# Nanobody swaps against a RidA family protein

Target, a RidA family protein from Micrococcaceae: MYETSLHPYSEIRIAEGGTAYVSGVLPYKEDGSIDRDFETAPQRILDVLGQRLEGQGMSLQDVIKTTVFVTDISWRDAMNEAYLATFTSPMPTRTIVEVRALPQNSPVEIEAIAWKKENS

Starting nanobody, numbered sequentially along the chain: QVQLVESGGGSVQAGGSLRLSCAASGSISSFYRVGWFRQAPGKEREGVAALSIGGGTIYYANSVKGRFTVSLDNAKNTVYLQMNSLKPEDTALYYCAARNLILISDGRHVHHYYWGQGTQVTVSA

Here is the predicted structure of the unmutated complex.
Amino acid sequence: MYETSLHPYSEIRIAEGGTAYVSGVLPYKEDGSIDRDFETAPQRILDVLGQRLEGQGMSLQDVIKTTVFVTDISWRDAMNEAYLATFTSPMPTRTIVEVRALPQNSPVEIEAIAWKKENS
Amino acid sequence: QVQLVESGGGSVQAGGSLRLSCAASGSISSFYRVGWFRQAPGKEREGVAALSIGGGTIYYANSVKGRFTVSLDNAKNTVYLQMNSLKPEDTALYYCAARNLILISDGRHVHHYYWGQGTQVTVSA
Repeated sequence: MYETSLHPYSEIRIAEGGTAYVSGVLPYKEDGSIDRDFETAPQRILDVLGQRLEGQGMSLQDVIKTTVFVTDISWRDAMNEAYLATFTSPMPTRTIVEVRALPQNSPVEIEAIAWKKENS
Repeated sequence: QVQLVESGGGSVQAGGSLRLSCAASGSISSFYRVGWFRQAPGKEREGVAALSIGGGTIYYANSVKGRFTVSLDNAKNTVYLQMNSLKPEDTALYYCAARNLILISDGRHVHHYYWGQGTQVTVSA
């Protein structure tokens, strides 16, 4: 058996025309554990999203839409604060919903759509 | 130039209660969030409980839900942390914190924290 990055899905796919579809990210700390702190996880998960995009030559500035899953809807205000620290106008569109559970008992997960013009 | 001064820490046996207070020198309603952090020896500082001023949303770490209650007395400019059913793992230095968002030149906001000096809570088995 091997620890491998082989998944039954892609972490990110870029469609013709430059649209990126980003699978849900979790608020991973540097040691790989999940940040569950309401004071730090909202900003951390956005930073993780940014890191995923940077691997494809994109940035958080290219994000058009986010979908946020939380296990406690009271985190909406904390997510708003993190968005203000992360994005500038025009803000990405957003849906946020409360769900029963997330992978690894994470308090939050974000999937995203980003766009950057190709061949610039 | 806001100063935050904690009080109410001390030693207590497991199952006991303590009430922490945090008095602010300036208007506490000028912040967007106020609350409590704690740091145990050898551990990172973590959020314990917080209250968003404008929206009234209250946050608790999962480890303290149902046992701790954060509240605000605007007239006294004071934030409280009622700690019930205390456990040895609650032993830590507890800090009051207040936070604003500050707009910076690139159009984003940054978090700016004002911290108290901390008050020790020790829970014996």

All structures here are computed models, and all binding outcomes are predictions drawn from them, not measurements.

## Trial 1: R33->I and H109->Y

Relative to the starting design, the first incumbent, R33->I with H109->Y was predicted to strongly disfavor complex formation. In CDR1, R33 had formed salt bridges with target E39 and E81, which isoleucine cannot do. In CDR3, H109 had lain against target L84, sharing a backbone hydrogen bond. The variant found no reliable pose and was dropped.

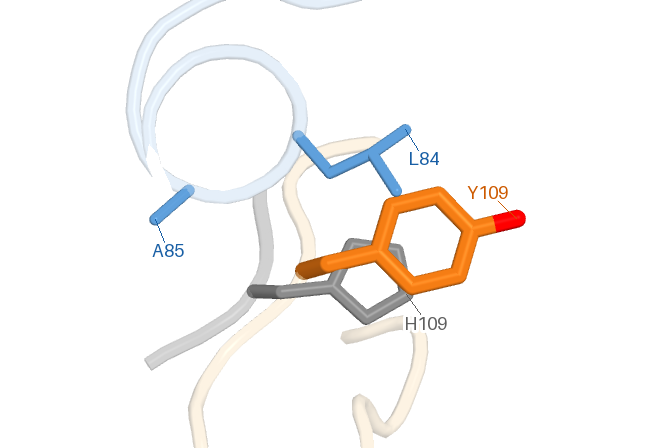
H109->Y near target L84 and A85, with the old side chain gray, the new one orange and target residues blue. In every panel, a dashed line is a polar contact in that particular model; the discussion ignores those that don't recur across predictions.

## Trial 2: Y32->S and Y59->W

Following Y32->S and Y59->W, the target was expected to be bound about as well as by the incumbent, which stayed. In CDR1, S32 replaced packing against target E81 with a hydrogen bond. In CDR2, Y59 had contacted target F38, W75 and A78 and hydrogen-bonded to the backbone of S74 and A78; tryptophan kept only F38. New bonds from binder S52 and T57 to target D77 may have offset the losses.

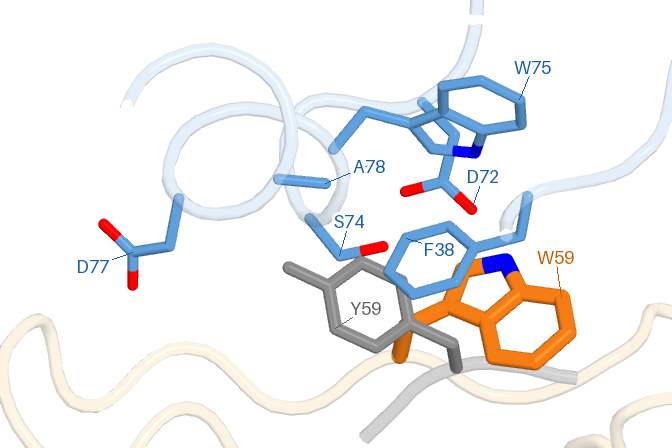
Y59->W among target F38, S74, W75 and A78.

## Trial 3: H111->M

Computed against the incumbent, H111->M was flat for binding and was not kept. Histidine at this CDR3 position had rested against target E81. Methionine also reached A85 on the same helix, but the added nonpolar contact apparently counted for little.

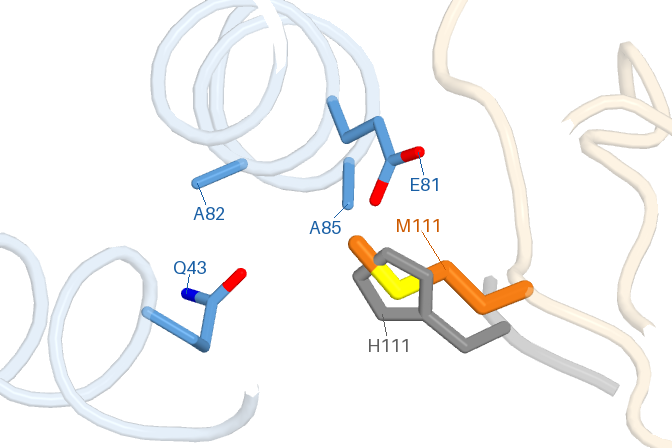
H111->M beside target E81 and A85.

## Trial 4: T57->L and Y59->K

Introduced into CDR2, T57->L and Y59->K gave a severely compromised predicted affinity and were rejected. No dependable pose emerged. Leucine could not replace the hydrogen bond from T57 to target D77, and lysine lacked the ring that Y59 had set against target F38 and W75. Either loss could have been responsible.

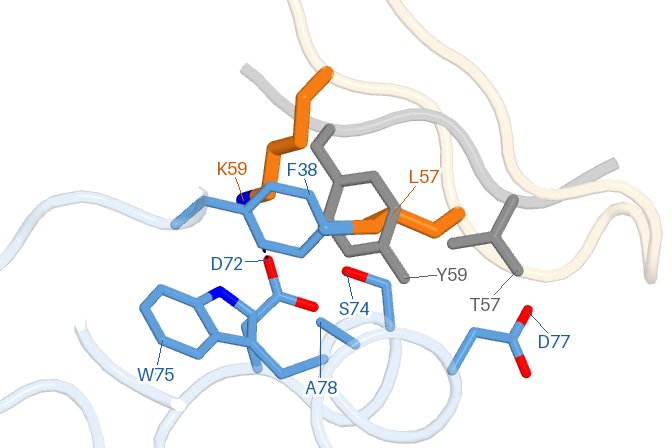
T57->L and Y59->K near target F38, S74, W75 and D77.

## Trial 5: R99->K and H109->Y

By prediction, R99->K and H109->Y left the binder holding the target more tightly, and this became the incumbent. Both CDR3 positions kept their roles: K99 paired with target E39 and E81, and Y109 retained the backbone bond and packing with target L84. Binder Y113 gained packing and a hydrogen bond with E39, perhaps explaining the benefit, while binder L101 left L84. Neither swap could be credited alone, but tolerance of Y109 pointed to R33->I as the problem in trial 1.

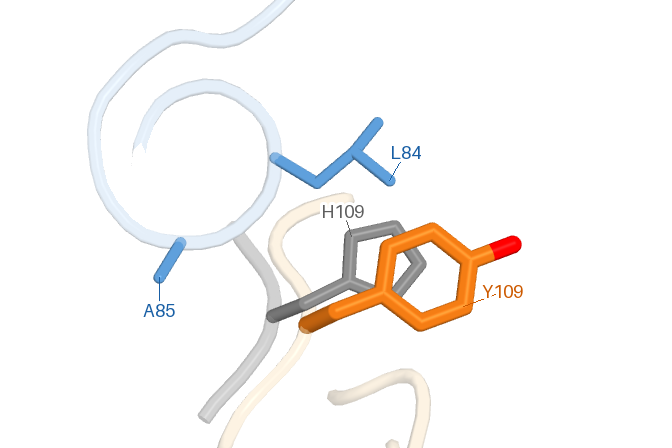
H109->Y beside target L84 and A85.

## Trial 6: R108->Y and Y113->I

Relative to the incumbent, the CDR3 swaps R108->Y and Y113->I seemed to greatly disfavor the modeled complex and were discarded. R108 had hydrogen-bonded to the backbone of target A85 and stretched along A85, T86 and T88, where a helix gives way to a loop. A rigid ring may not follow that path, and isoleucine lacked Y113's hydroxyl for target E39. The variant could not be placed with confidence.

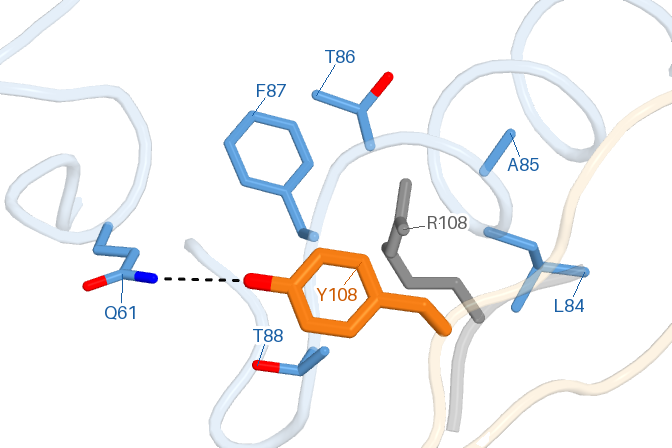
R108->Y near target A85, T86 and T88.

## Trial 7: A50->Y and K99->H

Following A50->Y and K99->H, the target was predicted to be bound far worse than by the incumbent, which stood. A50 in CDR2 had sat against target F38, where tyrosine may have been too bulky. Histidine, shorter and mostly neutral, was probably a poor substitute for K99 between target E39 and E81. No trustworthy pose was available to test either idea.

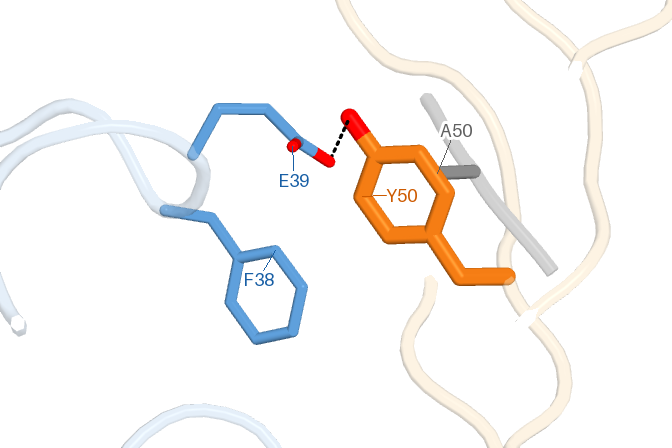
A50->Y near target F38 and E39.

## Trial 8: Y32->V and H111->R

Computed against the incumbent, Y32->V with H111->R was positive for binding, and both were carried forward. V32 gave up tyrosine's contact with target E81. Where H111 had by then only grazed the target, arginine formed a salt bridge with E81 and reached target Q43 with packing and a hydrogen bond. Binder K99 also settled against E81. A long cation beside this acidic site was the likelier source of the gain, though neither swap was tested alone.

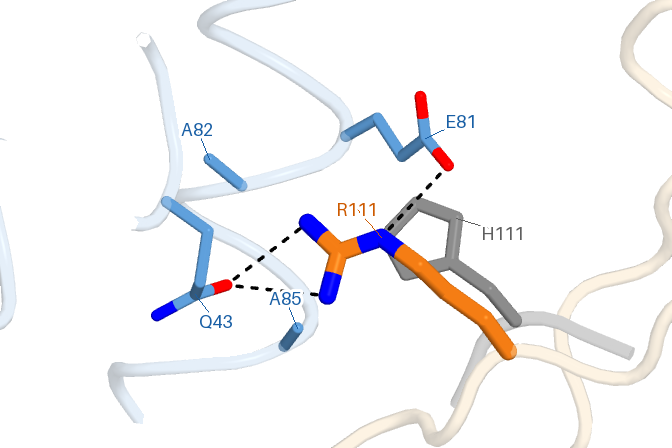
H111->R near target Q43 and E81.

## Trial 9: F31->Y and R111->F

Introduced into the binder, F31->Y and R111->F gave a reduced predicted affinity and were not kept. Neither residue at CDR1 position 31 engaged the target steadily. F111 lay against target E81 and A85 but lost the salt bridge and the Q43 bond, while binder K99 and Y113 lost packing with E81 and E39, respectively. As in trial 3, nonpolar contact at 111 appeared to offer little.

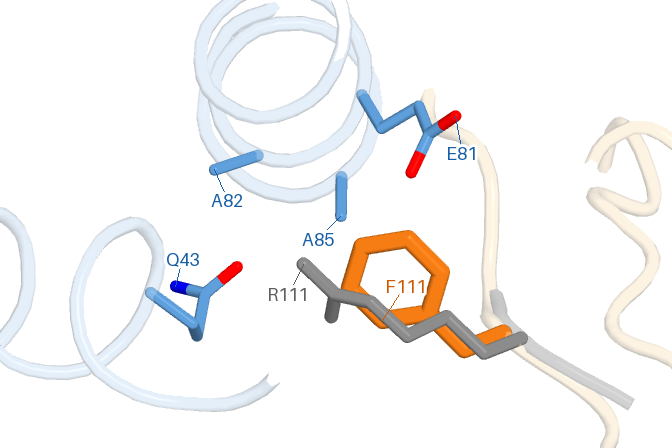
R111->F near target Q43, E81 and A85.

## Trial 10: G107->Y and Y113->L

In the model, G107->Y and Y113->L left the binder holding the target much less tightly, so the incumbent remained. No convincing pose was found. G107 had only skimmed target T88, and a large side chain there may have crowded or reshaped CDR3. Leucine also removed Y113's hydrogen bond to target E39, a loss shared with trial 6.

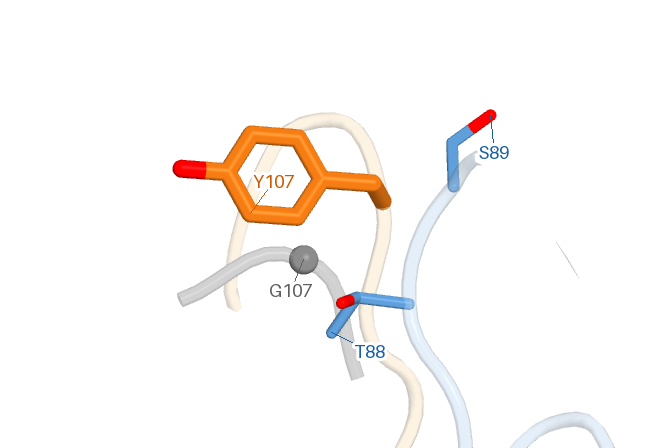
G107->Y near target T88 and S89.

## Trial 11: L101->R and D106->Y

Relative to the incumbent, L101->R and D106->Y in CDR3 were predicted to heavily disfavor complex formation and were rejected. L101 had leaned against target E81, while D106 had only brushed target T88. Arginine might have crowded the binder cations already around E81, or tyrosine might have altered the loop; the pose was too uncertain to tell.

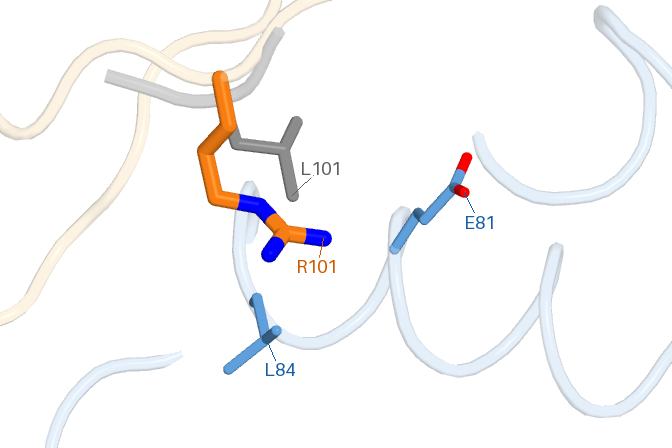
L101->R near target E81 and L84.

## Trial 12: S52->N

Following S52->N, the target was expected to be bound better than by the incumbent, and the swap was adopted. At this CDR2 position, serine and asparagine both made only marginal contact with target D77, so local contacts did not explain the gain. A salt bridge appeared between binder framework E44 and target K29, possibly through a small shift in pose.

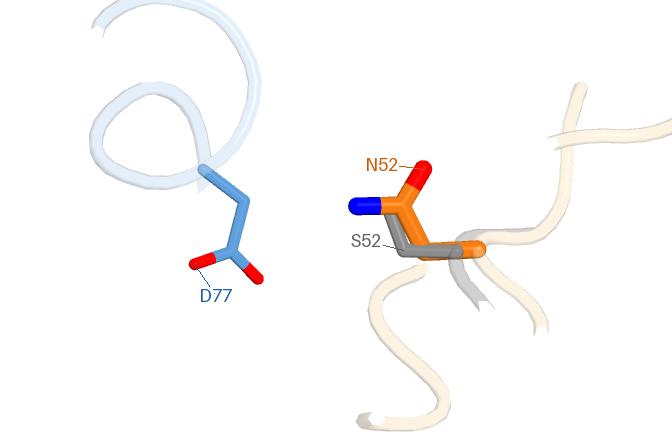
S52->N beside target D77.

## Trial 13: I28->L and I58->L

Computed against the incumbent, I28->L with I58->L was flat for binding, and neither was retained. Position 28 in CDR1 made no lasting target contact, and 58 in CDR2 stayed at the fringe of target S74. Binder Y59 gained packing against S74, while the bridge from binder E44 to target K29 vanished, suggesting that it was dispensable.

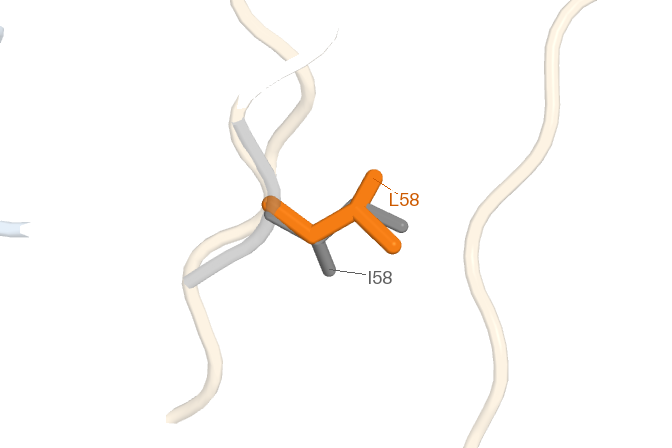
I58->L, with no target residue close enough to be drawn.

## Trial 14: R33->M

Introduced alone, R33->M gave a badly compromised predicted affinity and was discarded. Methionine, long but uncharged, scarcely met target E39 and E81, where arginine had formed salt bridges. Binder E44 and G47 also lost their links to target K29 and D37, and CDR2 contacts shifted. This implied that R33's charged group anchored the wider interface.

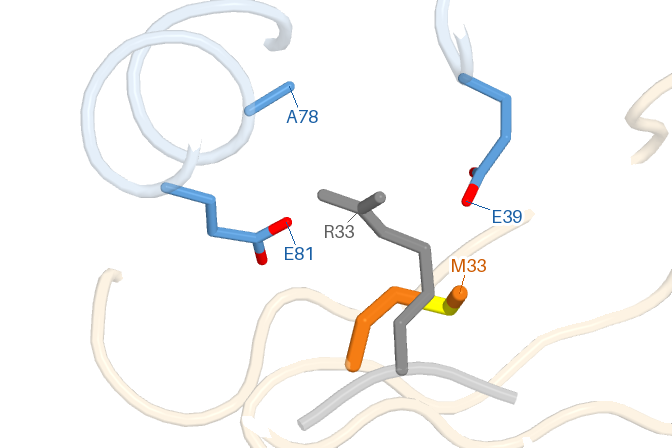
R33->M near target E39, A78 and E81.

## Trial 15: G55->S

By prediction, G55->S left the binder holding the target about as tightly, and the incumbent stayed. Glycine at this CDR2 position had made no stable contact; serine added a hydrogen bond to target D77. The bond may merely have replaced one with water, or been offset by losing glycine's backbone freedom.

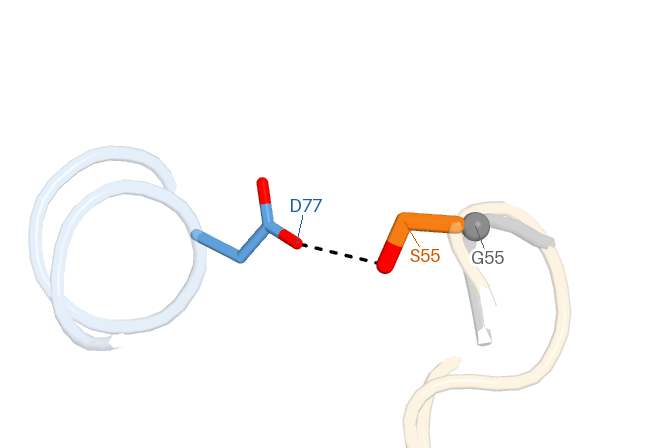
G55->S beside target D77.

## Trial 16: R108->V and Y109->D

Relative to the incumbent, R108->V and Y109->D seemed to sharply disfavor the modeled complex, which had no reliable pose, and both were dropped. Valine lacked R108's reach and its side-chain hydrogen-bond donors near target A85. Aspartate could in principle keep the backbone bond to target L84, but put a charge where a ring had met that nonpolar side chain. Either could have loosened CDR3.

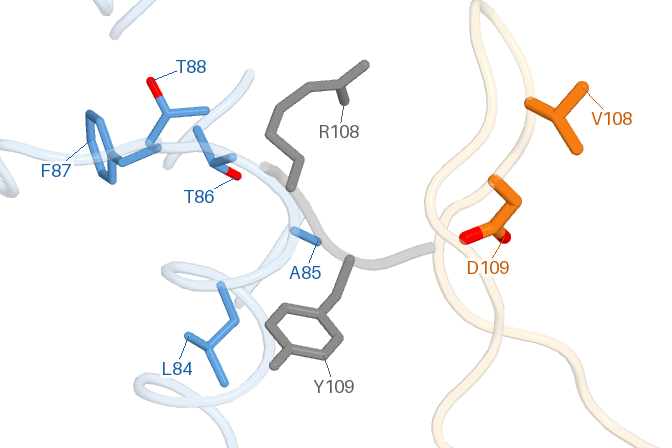
R108->V and Y109->D near target L84, A85, T86 and T88, with the variant laid onto the earlier design's pose.

## Trial 17: R33->Y and L101->A

Following R33->Y and L101->A, the target was predicted to be bound far worse than by the incumbent, which was kept. The variant's placement was uncertain. Tyrosine removed the charge facing target E39 and E81, which trial 14 suggested was damaging enough by itself. Any cost of trimming L101 back from E81 was therefore hidden.

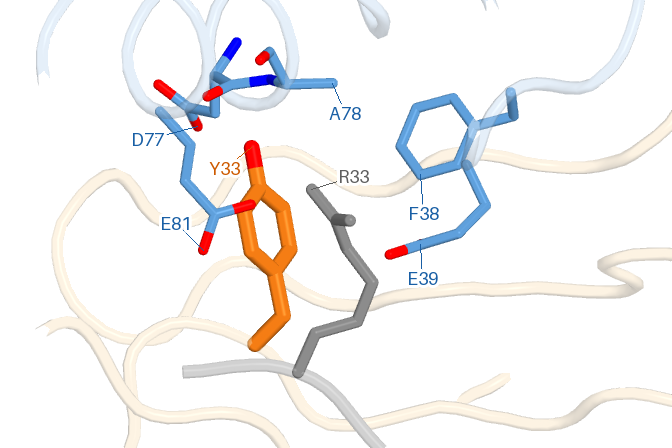
R33->Y near target E39, A78 and E81.

## Trial 18: T57->S and G107->S

Computed against the incumbent, T57->S with G107->S was strongly negative for binding and was rejected. The contacts did not explain this. S57 kept threonine's interactions with target S74 and D77 and added a bond to the S74 backbone, while S107 moved into contact with target T88. CDR3 may have needed glycine's flexibility, consistent with trial 10, but neither swap was isolated.

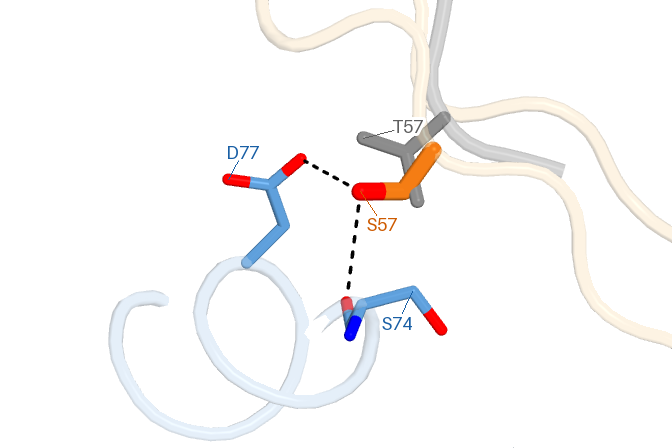
T57->S beside target S74 and D77.

## The resulting design

The best design came from trial 12 and carried Y32->V, S52->N, R99->K, H109->Y and H111->R. Its interface was modeled with confidence, and it was predicted to bind far better than the start.

Final sequence: QVQLVESGGGSVQAGGSLRLSCAASGSISSFVRVGWFRQAPGKEREGVAALNIGGGTIYYANSVKGRFTVSLDNAKNTVYLQMNSLKPEDTALYYCAAKNLILISDGRYVRHYYWGQGTQVTVSA

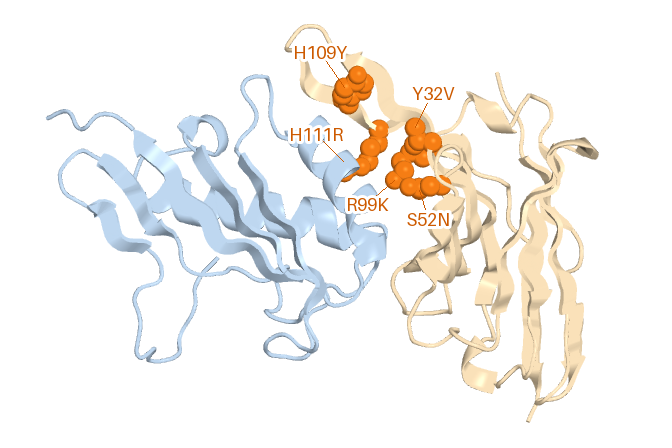
The whole final complex, with the target pale blue, the binder pale orange and side chains that differ from the start as orange spheres.

## What this target wants from a binder

Above all, the predictions favored long, positive side chains facing target E39 and E81: arginine at binder 33, lysine or arginine at 99, and arginine at 111, which also reached target Q43. Tyrosine at binder 113 supplied a further hydrogen bond to E39.

Around that center, the favored designs set a small binder A50 and an aromatic residue at 59 against target F38, with binder T57 bonding to target D77. In CDR3, L101 rested against target E81, a ring at 109 met L84, and R108 followed A85, T86 and T88. Framework F37 and G47 met target E39 and D37. Asparagine was preferred to serine at binder 52, for unclear reasons.

The clearest thing to avoid was an uncharged residue at binder 33. The predictions also argued against replacing binder A50, T57, L101, G107, R108 or Y113, although that evidence came only from paired swaps. Extra nonpolar contact at 111 and an added hydrogen bond from 55 brought no predicted gain.